User: The target is a PRD domain-containing protein from Tetragenococcus halophilus: MHSSQLATLINRAIEIIEYHYQMTLDQNSVNYIRFNTHLRYFILRQLNQEKEPKTVDEQLIEVVKNNYRKAYQAAEKVGKMIEAKQGAEVNNDELFYLTLHINRVTERQN
The starting nanobody, numbered sequentially, is: QVQLQESGGGLEQPGGSLRLSCATSGVTGDLIQIGWYRQAPGKQRELVATFFDGDIIYYADFVEGRFTISRDNAKNTVYLQMNGLRPEDTAVYYCHALIEDPRTGRTYEYWGQGTQVTVSS

A model of the two together, with the target as the first chain:
């Protein structure tokens, strides 16, 4: 059932991020609630094998990798966890957006 | 509804300058990217300069320090100052926005009508 699998994958993604950053996200904060919503839809798209159109320029993806390195590394770990469960690769546009959301939730918690 | 309207194009000599403007309206989502693309005849549209994720700026390599992107949030306007113009800069310049709906995480692309920049050879 998607709902049980979705909750499990969300929790594992949060654990990956918290371990990567050595922090605990405040689950009552507005920033966490917004991030959880984005994460939920990201995972739903992967479970349904939906893909965002490729619209992000490769040059911008490289800038994000360099400017948001810690967030990008966390996004890669989450993406690899999803790929292991679903057998399909998470595309670079999805990693780009996930990186931005991880960076926002980890910067704004304080 | 999102609208992007460019102005400031025209005919210039090599080494000359132009300032492009993009007036924006109707933006209610999260503005991921706002900037400029160009398309020369027979070529694919290419990124010139853009803001992304707030104040981070990207310039394509071919800009070589000649162009400067800026914005005035009070006027909802993004600018491209083009100096040191070359004949190869001749193209239609498009304002471009990438906007995320925060409720669904989906992104949508928006384009202006374009403004012609012509640099004589």
């Amino acid at each position: 059932m998607h709902s049980s699998q979705l909750a499990t994958l969300i929790n594992r993604a949060i654990e990956i991020i918290e371990y990567h950053y050595q922090m605990t996200l405040d689950q009552n904060s507005v920033n966490y609630i917004r991030f959880n919503t984005h994460l939920r839809y990201f995972i739903l798209r992967q479970l349904n094998q939906e893909k965002e159109p490729k619209t992000v320029d490769e040059q911008l993806i490289e800038v994000v990798k360099n400017n948001y390195r810690k967030a990008y590394q966390a996004a890669e770990k989450v993406g690899k966890m999803i790929e292991a469960k679903q057998g399909a690769e998470v595309n670079n546009d999805e990693l780009f957006y996930l990186t931005l959301h991880i960076n926002r939730v980890t910067e704004r918690q304080n | 509804q999102v609208q992007l309207q460019e102005s400031g194009g025209g005919l210039e000599q090599p080494g000359g300058s132009l300032r492009l403007s993009c007036a924006t309206s109707g933006v209610t989502g999260d503005l991921i990217q706002i900037g400029w693309y160009r398309q020369a005849p027979g070529k694919q549209r290419e990124l010139v300069a853009t803001f992304f994720d707030g104040d981070i700026i990207y310039y394509a390599d071919f800009v070589e320090g000649r162009f400067t992107i800026s914005r005035d949030n009070a006027k909802n306007t993004v600018y491209l100052q083009m100096n040191g113009l070359r004949p190869e800069d001749t193209a239609v310049y498009y304002c471009h926005a990438l906007i995320e709906d925060p409720r669904t995480g989906r992104t949508y692309e928006y384009w202006g009508q374009g403004t012609q920049v012509t640099v004589s050879s």
Where does it sit?

Advisor: On a mostly helical surface. Binder CDR2 covers target L60, V63, V64 and Y68, CDR1 reaches L100 and R104, and CDR3 meets Y97 and H101. Every structure and outcome here is predicted, with no binding measured.

User: If we swap in I32->L, does the binder hold on differently?

Advisor: Not really; predicted binding is unchanged. This CDR1 side chain moves from target L100 to Y97, apparently trading one hydrophobic contact for another.

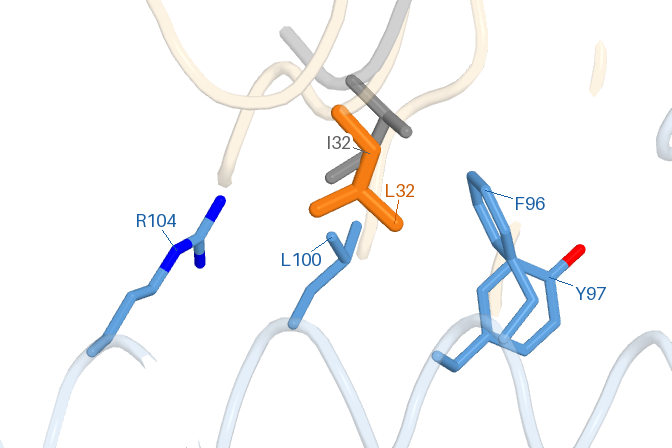
I32->L near target Y97 and L100, with the old side chain gray, the new orange and target residues blue. These views use one predicted model apiece and draw its polar contacts as dashes; the text counts only contacts that most of the models share.

User: True or false: E100->Q weakens binding.

Advisor: False; modelled binding is about equal. In CDR3, the neutral amide keeps glutamate's hydrogen bond to target H101, so the charge seems dispensable.

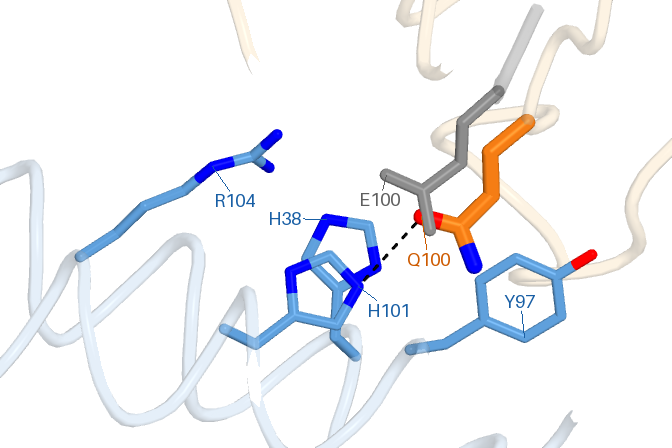
E100->Q near target H38 and H101.

User: I only have budget for improvements. Does D53->N with P102->G qualify?

Advisor: It doesn't; predicted binding is flat. CDR2 position 53 keeps its contacts with target Y68 and L100, while its salt bridge to R104 becomes a hydrogen bond. CDR3 position 102 only grazes the target either way.

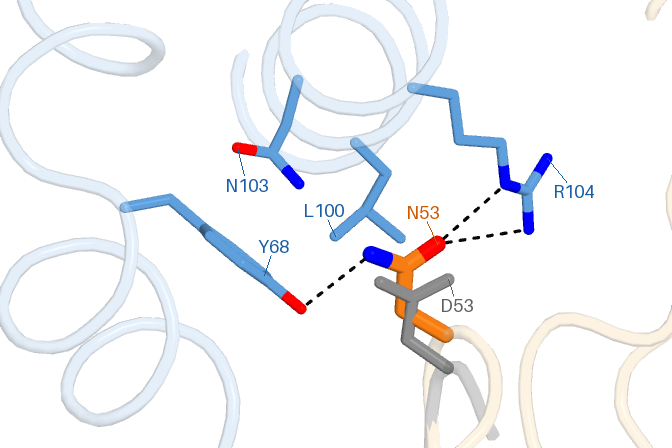
D53->N near target Y68, L100 and R104.

User: How does E100->Q with E109->S compare with the running best?

Advisor: It matches it closely in computed affinity. Binder Q100 still bonds to target H101 and now rests against H38. In CDR3, the short S109 nearly gives up glutamate's contact with target T55.

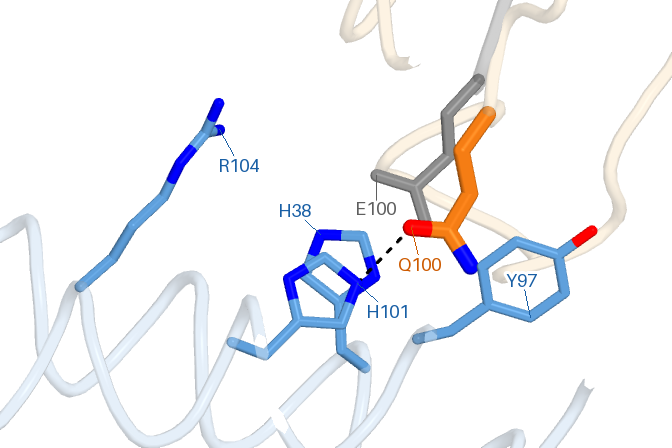
E100->Q near target H38 and H101.

User: Do L98->P and G105->P together change the hold?

Advisor: Not appreciably, in the model. Both lie in CDR3, where P98 keeps leucine's contact with target Y97. Binder G105 only skimmed the target, whereas P105 packs against T37 and Y41 and makes a backbone hydrogen bond to R45. Losses elsewhere, including binder D30's salt bridge to target R104, may offset that.

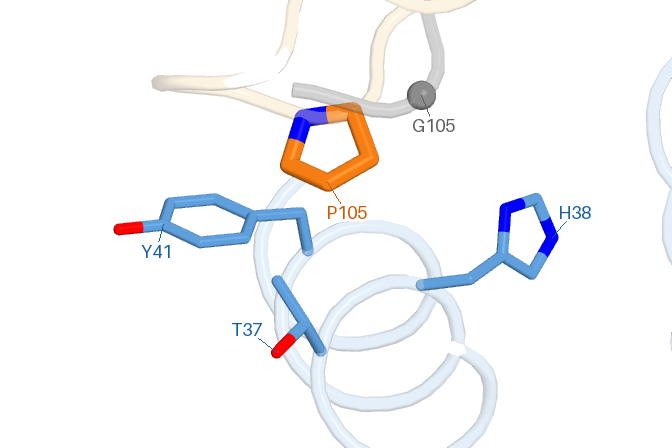
G105->P near target T37, H38 and Y41.

User: True or false: G105->Q alone weakens binding.

Advisor: False; it is predicted to bind better and becomes the running best. Glutamine lies against target T37, H38 and Y41, with a backbone hydrogen bond to R45. Its long polar side chain probably fills space that glycine left empty.

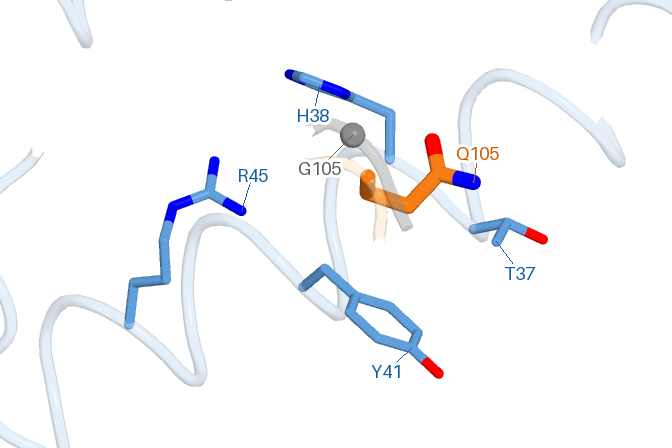
G105->Q near target T37, H38, Y41 and R45.

User: Does adding E100->Q to that qualify for my budget?

Advisor: It doesn't; expected binding stays level. Binder E100 now hydrogen-bonds to target H38 and H101, and glutamine keeps only the H101 bond, at no evident cost.

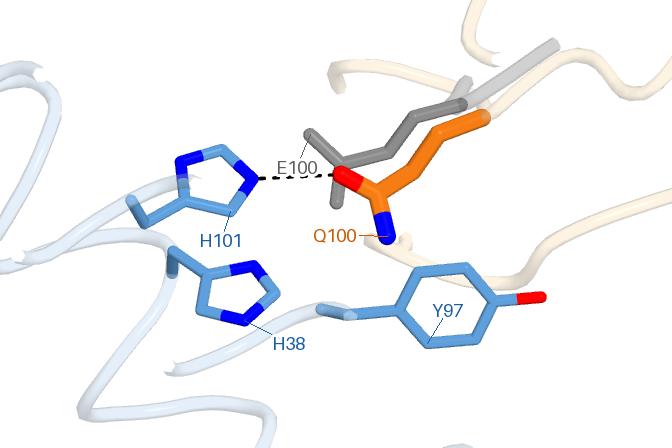
E100->Q near target H38 and H101.

User: How does I56->N with T107->V compare?

Advisor: It outperforms the running best in predicted affinity, so both mutations carry forward. In CDR2, N56 replaces packing against target Y68 with a hydrogen bond. In CDR3, V107 touches target Y97 as threonine did, and its nonpolar surface may suit the ring better. Neither is made alone, so the credit cannot be assigned.

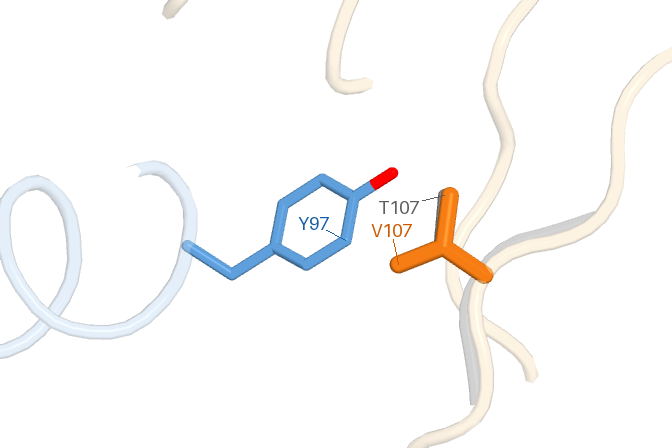
T107->V beside target Y97.

User: Do F52->T and Y58->D together change the hold?

Advisor: Yes, predicted binding falls sharply, and the model finds no reliable placement for the binder. In CDR2, F52 covered target L60, V63 and V64, while Y58 lay against Q59 and V63 and hydrogen-bonded to Q59. Small polar replacements probably cannot cover this hydrophobic patch.

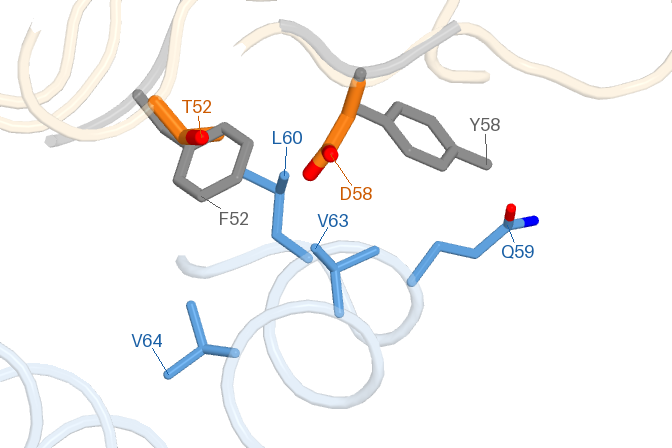
F52->T and Y58->D laid onto the earlier design's pose, near target Q59, L60, V63 and V64.

User: True or false: E100->Q weakens the current running best.

Advisor: False; modelled binding is much the same. Again the bond to target H101 survives and the one to H38 goes. The binder keeps E100.

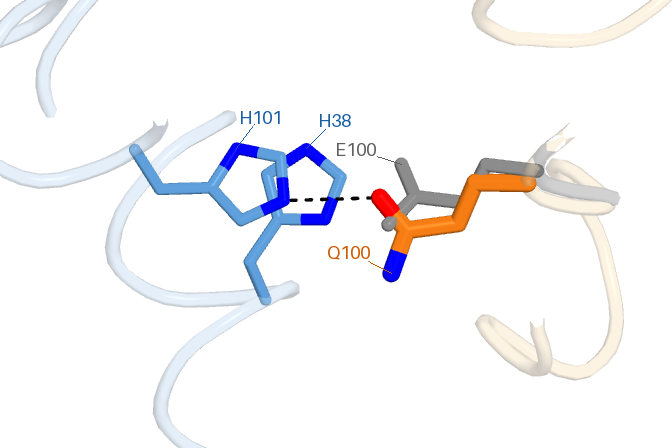
E100->Q near target H38 and H101.

User: Does Q33->S qualify as an improvement?

Advisor: It doesn't; predicted binding goes down. Both side chains at this CDR1 position only brush target L60, so direct contacts don't explain it. Binder F52 loses touch with target L60 and V64, hinting at an indirect effect.

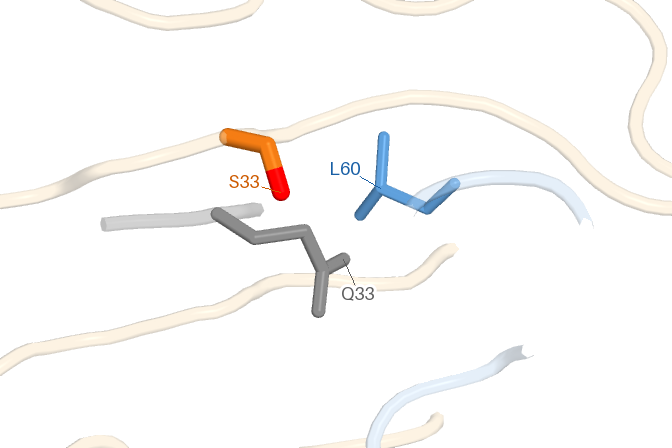
Q33->S beside target L60.

User: How does D30->S with Y58->E compare?

Advisor: It falls short of the running best in computed affinity. In CDR1, S30 cannot replace aspartate's salt bridge to target R104. Binder E58 still bonds to target Q59 and touches V63, but loses the ring's packing against Q59. Either loss could matter.

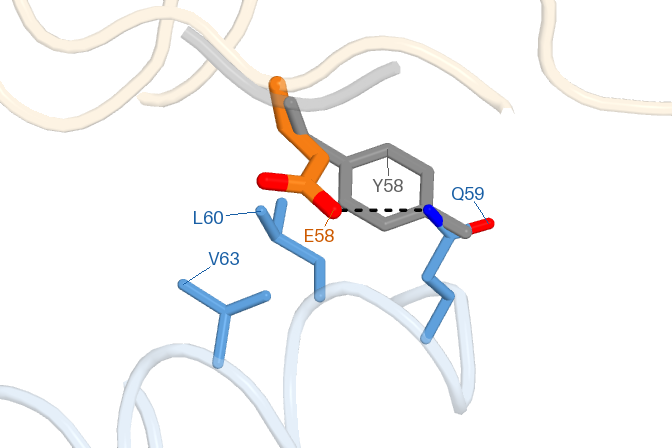
Y58->E near target Q59, L60 and V63.

User: Do L98->I and R103->E together change the hold?

Advisor: Yes, the predicted hold weakens. Binder position 98 shifts from target V56 to T55, and CDR3 position 103 stays marginal to target Y41. Binder Q105 loses its bond to target H38, and binder R106 its salt bridge to target E52, so the new branching or reversed charge may disturb the loop.

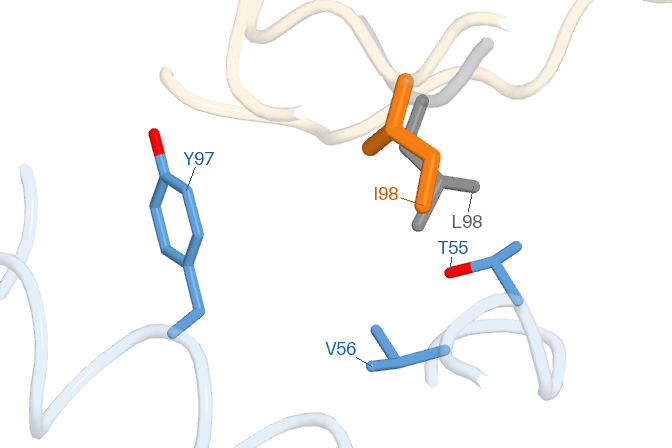
L98->I near target T55, V56 and Y97.

User: True or false: Q33->I with Q105->H weakens binding.

Advisor: True; it is predicted to bind less well. Binder I33 gains packing against target L60, but binder F52 loses L60 and V64, as with S33. Binder H105 keeps target T37, H38 and Y41 but drops the backbone bond to R45. Either mutation could be responsible.

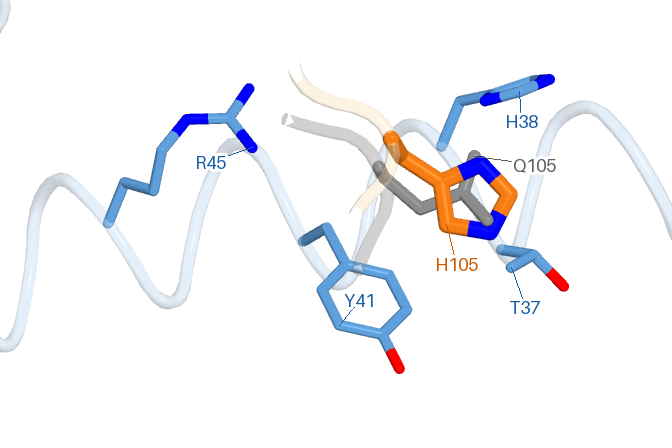
Q105->H near target T37, H38, Y41 and R45.

User: Does N56->V with R106->K qualify?

Advisor: It doesn't; expected binding drops. Binder V56 cannot make asparagine's hydrogen bond to target Y68. In CDR3, R106 lay against target R45 and formed salt bridges to E50 and E52, whereas lysine hardly reaches the target. Arginine's broad guanidinium group may offer more than charge alone.

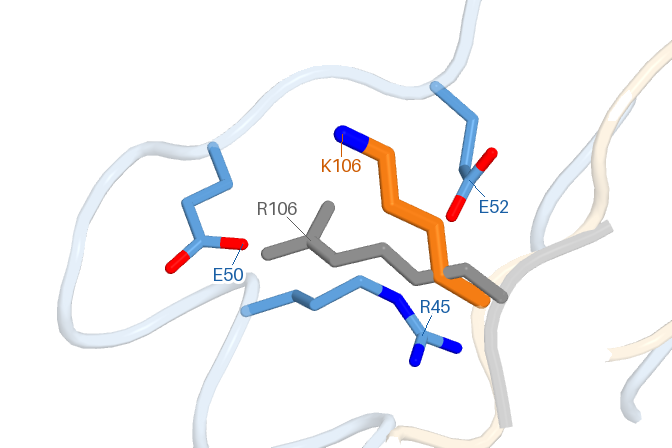
R106->K near target R45, E50 and E52.

User: How does N56->Q compare?

Advisor: It closely matches the running best in predicted affinity, so N56 stays. The longer amide loses the hydrogen bond to target Y68, which suggests that bond matters little and points toward R106->K as the likelier cause of the previous drop.

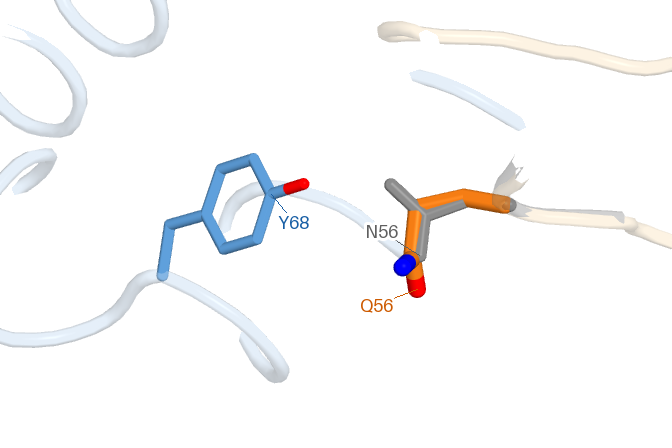
N56->Q beside target Y68.

User: Do N56->T and R106->Q together change the hold?

Advisor: Yes, predicted binding is far weaker. Binder T56 rests against target Y68 without a hydrogen bond, and binder D53 loses its contacts there. Neutral Q106 gives up the salt bridges to target E50 and E52 and the packing against R45. That plausibly drives the fall, though the mutations aren't separated.

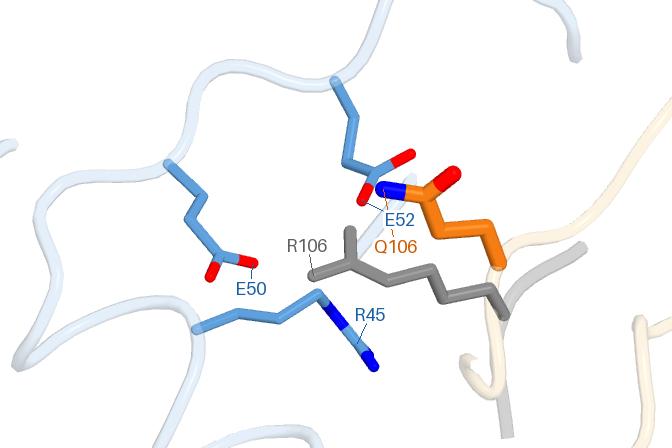
R106->Q near target R45, E50 and E52.

User: Which design is best overall?

Advisor: The one carrying I56->N, G105->Q and T107->V, which is predicted to bind far better than the start, with a confidently modelled interface: QVQLQESGGGLEQPGGSLRLSCATSGVTGDLIQIGWYRQAPGKQRELVATFFDGDNIYYADFVEGRFTISRDNAKNTVYLQMNGLRPEDTAVYYCHALIEDPRTQRVYEYWGQGTQVTVSS

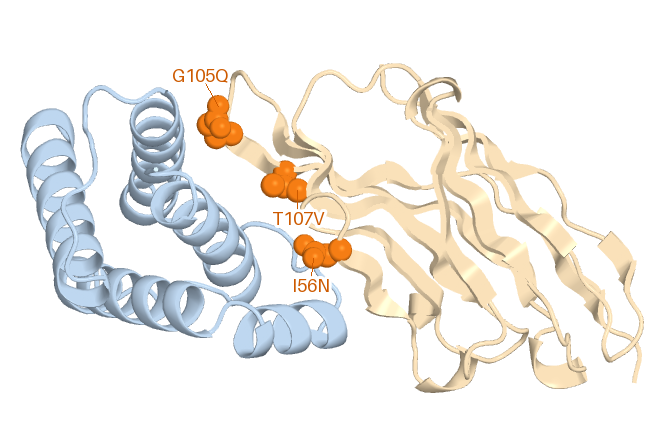
The final complex, with the target pale blue, the binder pale orange and the changed side chains as orange spheres.

User: What does this target want from a binder?

Advisor: The predictions favor aromatic binder residues at 52 and 58 over the target's L60, V63 and V64 patch, and acidic D30 and D53 facing target R104, although 53 tolerates asparagine. In CDR3, they favor glutamine at 105 against target T37, H38 and Y41, arginine at 106 for target E50 and E52, and valine at 107 on target Y97, a gain seen only alongside N56. Binder position 100 accepts glutamate or glutamine for target H101, and 56 accepts either amide.

They argue against shrinking binder Q33, replacing both aromatics with small polar residues, and pairing L98->I with R103->E. Substituting R106 also looks risky, though that evidence comes only from paired mutations.